# A two-helix minibinder against a Knr4/Smi1-like protein

The starting design is a 67-residue minibinder that lays two helices across a loop-rich face of its target, a Knr4/Smi1-like domain-containing protein from Enterobacterales.

Target sequence: MKKLAQQVAAQGADIRPAKENEITTAEKVLRMQFSPEYKAYLSEFGLIAFGATEINGLGVPATSHLNILSAIEPLREGKDYPPQAVPLCDIGDGYYYLYDNRQHKILTWSMINGVVETSEEKLEAFLLRIIFDVES

Starting design: SKEELRKLREREHELRGQKHQAQIDIIKAMDAIKAGDKEAEEKLKELMKEAMKINREYFETMKKVLQ

In silico complex, binder last:
Amino acid sequence: MKKLAQQVAAQGADIRPAKENEITTAEKVLRMQFSPEYKAYLSEFGLIAFGATEINGLGVPATSHLNILSAIEPLREGKDYPPQAVPLCDIGDGYYYLYDNRQHKILTWSMINGVVETSEEKLEAFLLRIIFDVES
Amino acid sequence: SKEELRKLREREHELRGQKHQAQIDIIKAMDAIKAGDKEAEEKLKELMKEAMKINREYFETMKKVLQ
Repeated sequence: MKKLAQQVAAQGADIRPAKENEITTAEKVLRMQFSPEYKAYLSEFGLIAFGATEINGLGVPATSHLNILSAIEPLREGKDYPPQAVPLCDIGDGYYYLYDNRQHKILTWSMINGVVETSEEKLEAFLLRIIFDVES
Repeated sequence: SKEELRKLREREHELRGQKHQAQIDIIKAMDAIKAGDKEAEEKLKELMKEAMKINREYFETMKKVLQ
């Protein structure tokens, strides 16, 4: 994720790179297998905070709303929450961007309506667009 | 009612701002701990408790808006 790393550094976005044991612990707790793409995100960035944009991940206390271990709990009560998906971003009004580790896809998911959109966009390209308004 | 919904949406917006600020404060406390500030450890515990309270109220408010 070299382009994303360059923007993070240039813009001064906040990151908390996760260690291998944090990642494997999260997989066990969530009963998930993270994709290589998502593991790379967690390892290189952990989470990304920039301006009003907050991208979920690891590297902060498990009780933080940005930590996926906490963020996922109320979402799993929503409609048809995808079992291998983790939260990426709270869009508002009960809508979330999720990363689906099984499909390797970005989902737009609603607590009321379930999955309303699926994207083939790579995680790096998605994050560049959502965080920094950079098109690829 | 429309007035009740408007107040709930306004509170939801306010809580999103509070969640964001709470996260900024947590990150600053984590950096202070890393720099050797012993008092920041207790501050982090208090910040985490407050952040959990804010997040809980946020989801309760959002659920009411979505009903």

Helix 1 supplies much of the polar interface. Its R16 and K19 form salt bridges with target D90, its H20 hydrogen-bonds to target E54 and the G51 backbone, and its Q23 lies against target H65 and L66. Helix 2 adds greasier contacts, with M48 on target P61, F59 on target P74 and L75, and M62 on target M111.

All structures and binding effects described here come from a computer model, and none is measured.

## Charges along the rim

What happens when R9K trades one positive side chain for another? The mutant scores about level with the start. Arginine on helix 1 forms a salt bridge with target D93, while the shorter lysine finds no lasting partner. That bridge appears to contribute little, and the start remains the working design.

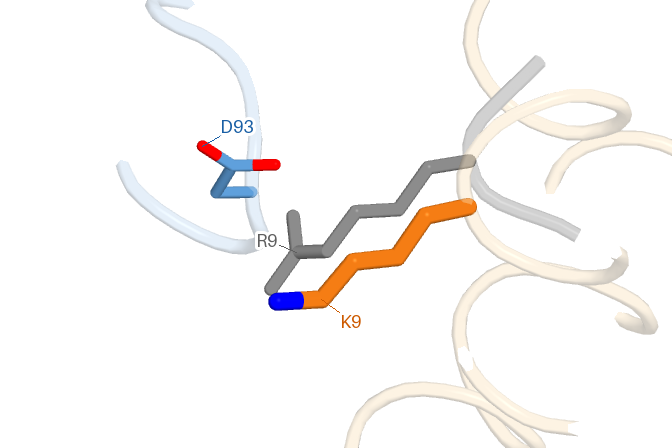
R9K near target D93, with the old side chain in gray, the new one in orange and target residues in blue. Only one of the repeated predictions is pictured each time, with dashes for its possible hydrogen bonds; only those that persist from model to model count as bonds in the text.

What does the charge reversal K34D do at the other end of helix 1? The modelled interface improves. Lysine has no regular contact, whereas aspartate forms a salt bridge with target R16, and binder I27 and M30 now rest against that arginine too. An acid probably suits this positive spot and helps hold the arginine in place. K34D joins the working design.

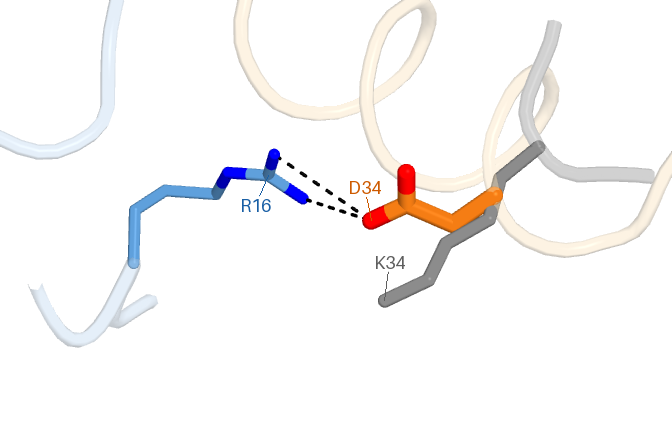
K34D beside target R16.

Does K63R on helix 2 make a difference? It scores about the same as the working design and is not kept. Lysine and arginine each pair with target E77, so either positive group seems to serve.

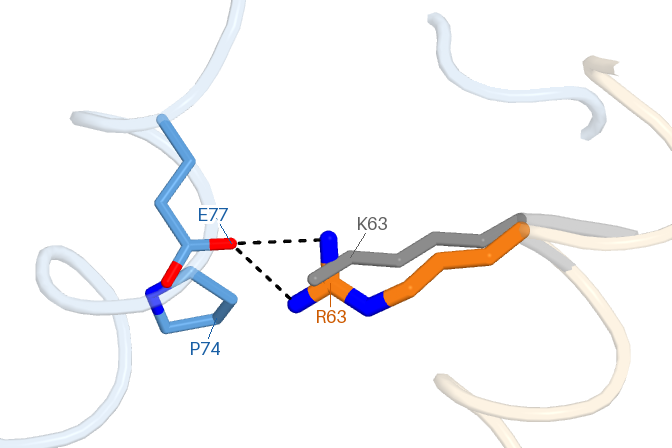
K63R with target P74 and E77.

## The middle of helix 1 and the end of helix 2

How do I24E, M62Y and K63R fare together? The mutant scores far below the working design. Beforehand, binder I24 grazes target D14, M62 rests on target M111 and K63 pairs with target E77. Afterwards the model cannot place the binder reliably, leaving no contacts to compare. Since K63R is neutral alone, suspicion falls on an acid near target D14 or a bulky ring near target M111, but neither is tested separately.

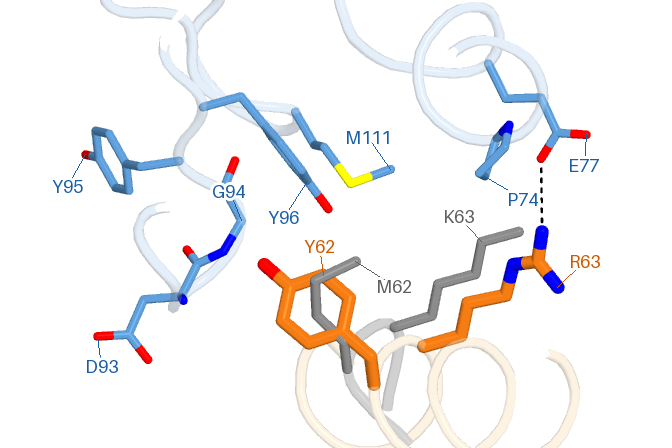
M62Y and K63R with target residues including E77, D93, Y96 and M111.

What about Q23W, in the middle of helix 1? The modelled interface deteriorates. Tryptophan keeps glutamine's packing against target H65 and L66 and adds target V60, but gives up the hydrogen bond to target S64. Binder I27 also loses touch with target R16, which suggests that the large ring disturbs the fit nearby. Glutamine stays.

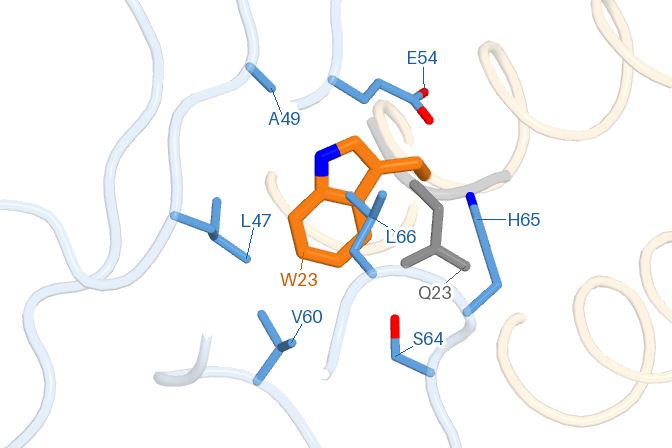
Q23W among target V60, S64, H65 and L66.

Does moving a side-chain branch matter, as in the binder's L66I? It does: the mutant scores above the working design. Leucine at the end of helix 2 touches only target I112, while isoleucine also reaches target D93 and M111. Its shape may fit these loops more closely. Farther off, binder K19 gains a hydrogen bond to target H65. L66I is carried forward.

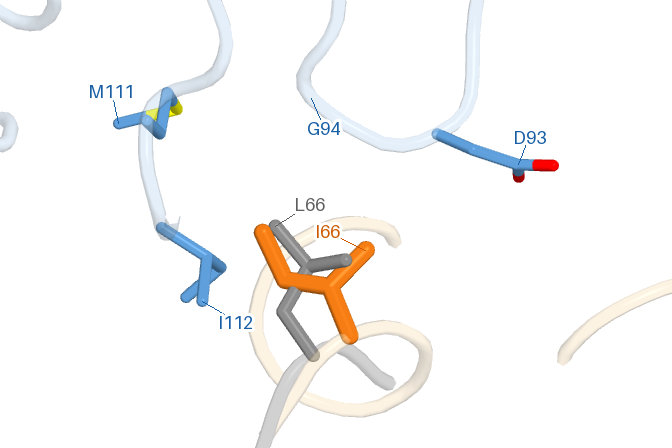
L66I with target D93, M111 and I112.

What follows when I27V removes a carbon from helix 1? This mutant scores below the working design and is dropped. Isoleucine lies against target D14 and R16, but valine only brushes the arginine. Binder K19 and Q23 also lose hydrogen bonds to target H65. New packing on target P61 and T63 apparently fails to make up for these losses.

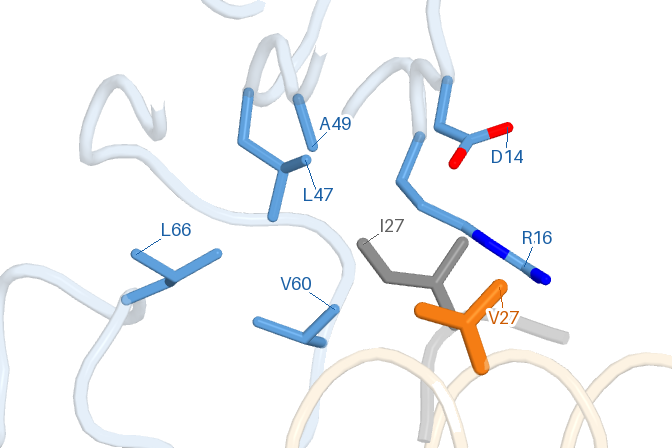
I27V near target D14 and R16.

## The target's H65 and D93 loops

How does the interface respond to A51E on helix 2? In the model it improves. Alanine makes no consistent contact, whereas glutamate extends to target S64 and H65 and hydrogen-bonds to both the backbone and side chain of that histidine. Its length and carboxylate seem well matched to the loop's donors. Binder I26 and M52 also settle onto target P61 and T63, respectively. The working design takes on A51E.

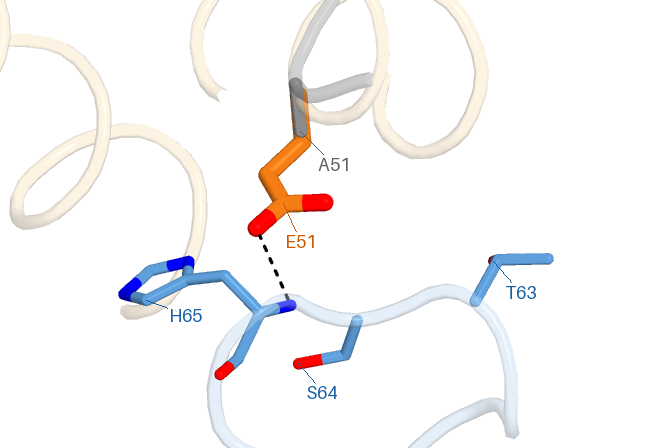
A51E beside target T63, S64 and H65.

What if I66L now restores the binder's original leucine? The mutant scores on a par with the working design, so isoleucine stays. Both residues touch target I112, and only isoleucine touches target D93. In this background isoleucine does not pack against target M111, which may be why its earlier advantage fades.

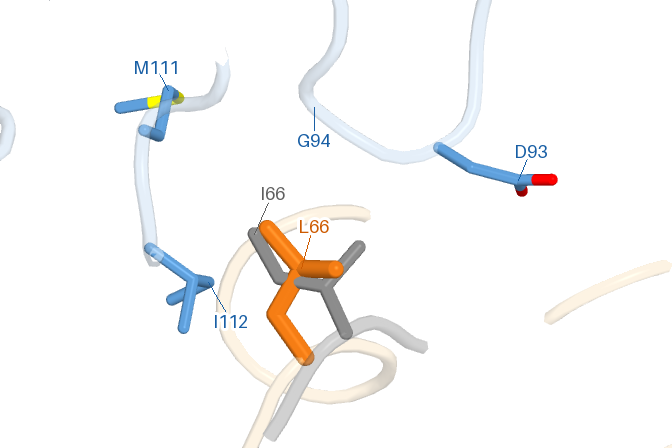
I66L with target D93, M111 and I112.

And M62L, one turn back along helix 2? The modelled interface holds steady. Methionine rests on target G94 and M111, while leucine shifts to target D93 and G94. Binder E12 gains a hydrogen bond to the target D93 backbone, and binder R16 packs against target D90. The exchange looks even, and the mutant is not adopted.

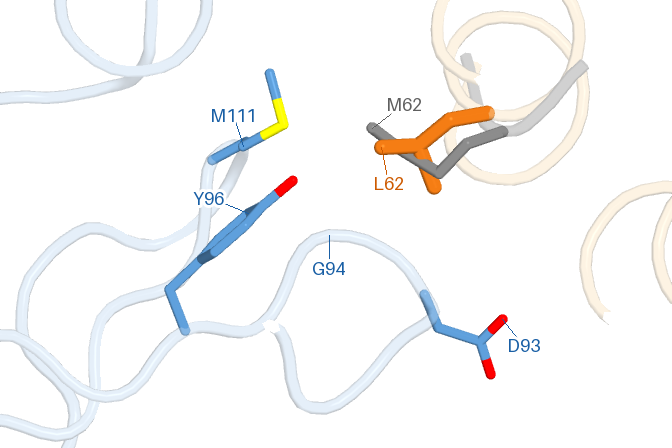
M62L among target D93, G94 and M111.

What happens when R9V removes a positive charge from helix 1? The mutant roughly ties with the working design, which keeps its arginine. Valine loses the salt bridge to target D93 and makes nothing in its place. As with R9K, a bridge that looks attractive in the structure seems dispensable.

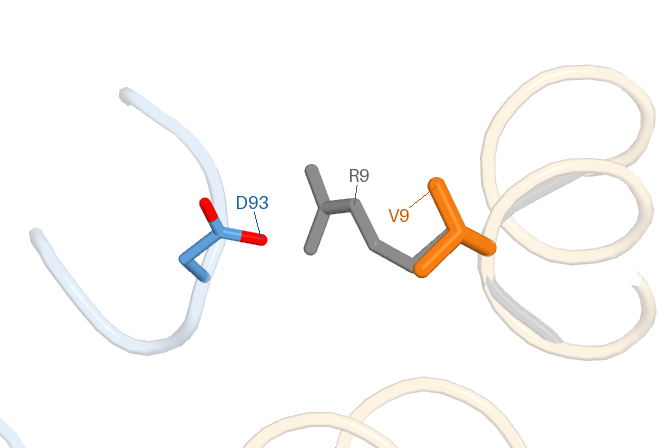
R9V near target D93.

## Along the binding face of helix 1

What comes of combining K19R, Q23L and M62L? The mutant scores above the working design, and all three mutations are kept. Arginine at 19 retains the contact with target H65 and forms a salt bridge to target D90, which lysine lacks in this background. Leucine at 23 gives up the hydrogen bond to target S64 but packs against target E54 as well as H65 and L66, while binder E51 picks up a bond to that serine.

Leucine at 62 again moves from target M111 toward D93. Because M62L is neutral alone, the gain probably involves the helix 1 mutations, though their shares cannot be separated.

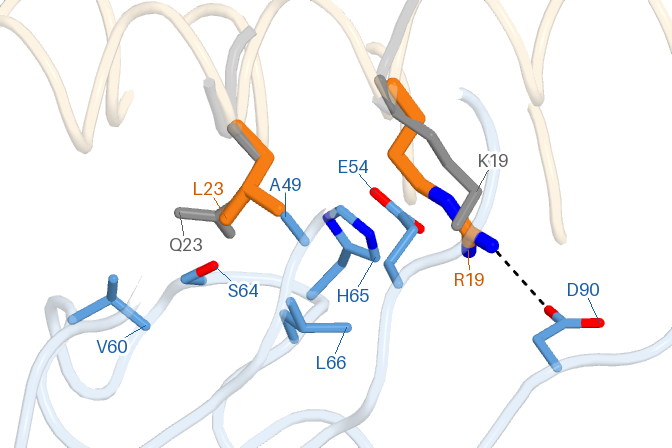
Q23L and K19R with target E54, S64, H65, L66 and D90.

How does the trio L23Y, D31E and F59Q compare? The modelled interface deteriorates, and none is retained. Tyrosine keeps target L66 but leaves E54 and H65 for L47 and A49, adding a hydrogen bond to target D14. Glutamate at 31 loses aspartate's salt bridge to target R16, while glutamine at 59 touches target P74 as phenylalanine does. A poor fit for large rings at 23 would agree with Q23W, but any of these mutations could contribute.

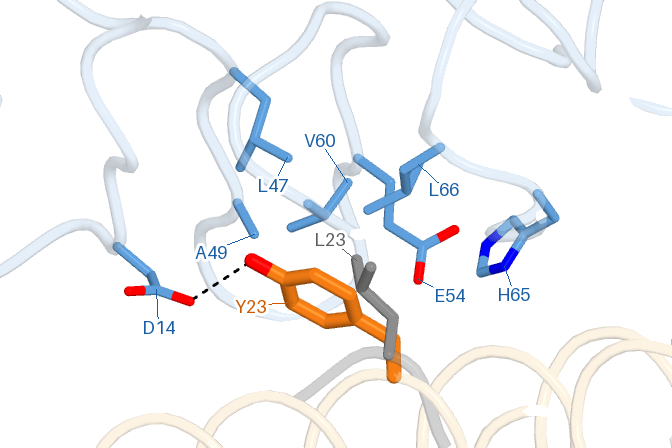
L23Y among target D14, L47, A49, E54 and H65.

What does D31S do on its own? It scores level with the working design, so aspartate remains. The salt bridge to target R16 gives way to a glancing contact. Binder D34 may be enough to satisfy that arginine, which also makes the lost bridge a less likely explanation for the previous mutant.

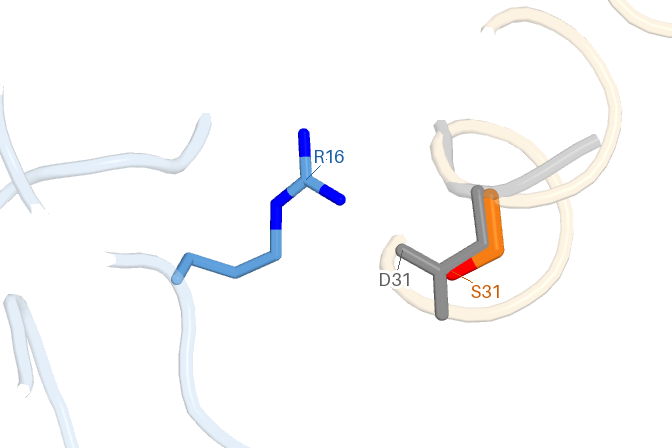
D31S beside target R16.

Does E12H, which removes an acid near target D93, change things? The modelled interface is about as good as before, and glutamate stays. Glutamate hydrogen-bonds to the backbone of target D93 despite their like charges, while histidine has no stable contact. Binder R9 also loses its bridge, and binder Y58 its packing on target D90. Relief from repulsion may offset those losses.

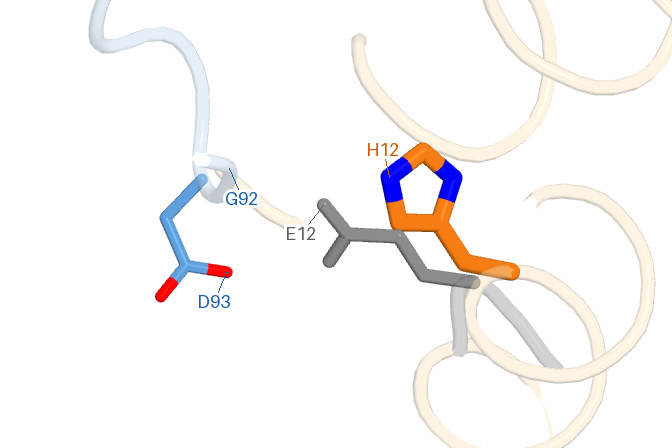
E12H near target G92 and D93.

## The central patch

What if E51F puts an aromatic ring against the target's H65 loop? The mutant scores far below the working design. Phenylalanine still lies against target S64 and H65, but cannot make glutamate's hydrogen bonds to them. Along helix 2, M52, N55 and Y58 also lose their packing on target T63, H65 and D90, respectively. Filling the space is apparently not enough where the loop offers polar partners, and E51 is retained.

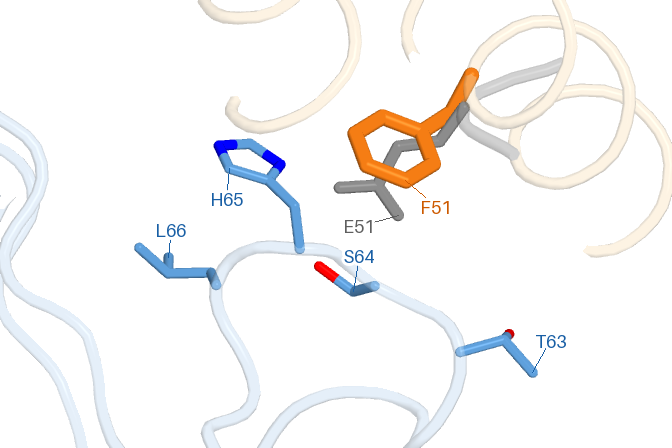
E51F with target T63, S64, H65 and L66.

How does I27V fare in the current background? This time it scores about even with the working design, which keeps isoleucine. Valine loses target D14, and binder L23 slips off target E54, but valine now packs properly against target R16. That preserved contact may explain why the same mutation costs less here.

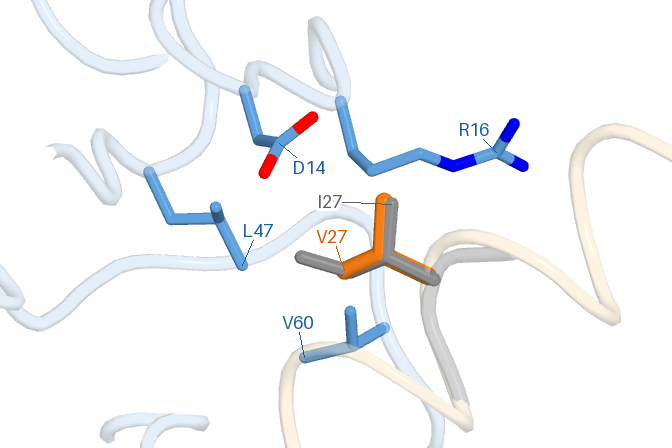
I27V with target D14, R16, L47 and V60.

## What this target wants from a binder

The best design overall carries K19R, Q23L, K34D, A51E, M62L and L66I. It scores far above the start, and its interface is predicted with confidence.

Final design: SKEELRKLREREHELRGQRHQALIDIIKAMDAIDAGDKEAEEKLKELMKEEMKINREYFETLKKVIQ

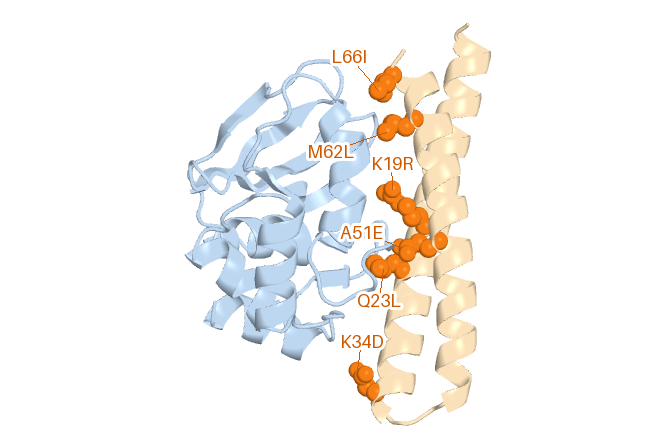
The final complex, with the target in pale blue, the binder in pale orange and side chains that differ from the start as orange spheres.

The predictions favor a binder that engages the target's H65 loop from both helices. The clearest preference is for glutamate at binder position 51, hydrogen-bonding to target S64 and H65. At position 23 they favor a medium-sized side chain, with leucine doing well alongside R19 and L62.

To one side, target R16 is best met by aspartate at binder position 34, supported by hydrophobic packing from I27 and M30. Isoleucine is the safer choice at 27, since valine's result depends on the background. To the other side, binder R16, R19 and Y58 surround target D90, and binder H20 bonds to target G51 and E54, though none of these is tested alone. The end of helix 2 suits methionine or leucine at 62 and isoleucine at 66, where leucine can sometimes match it.

Binder positions 9, 12, 31 and 63 tolerate the single mutations tried, so their particular contacts deserve less weight. The predictions argue against a large aromatic ring at 23, against trading the hydrogen bonds at 51 for hydrophobic bulk, and against combining I24E, M62Y and K63R.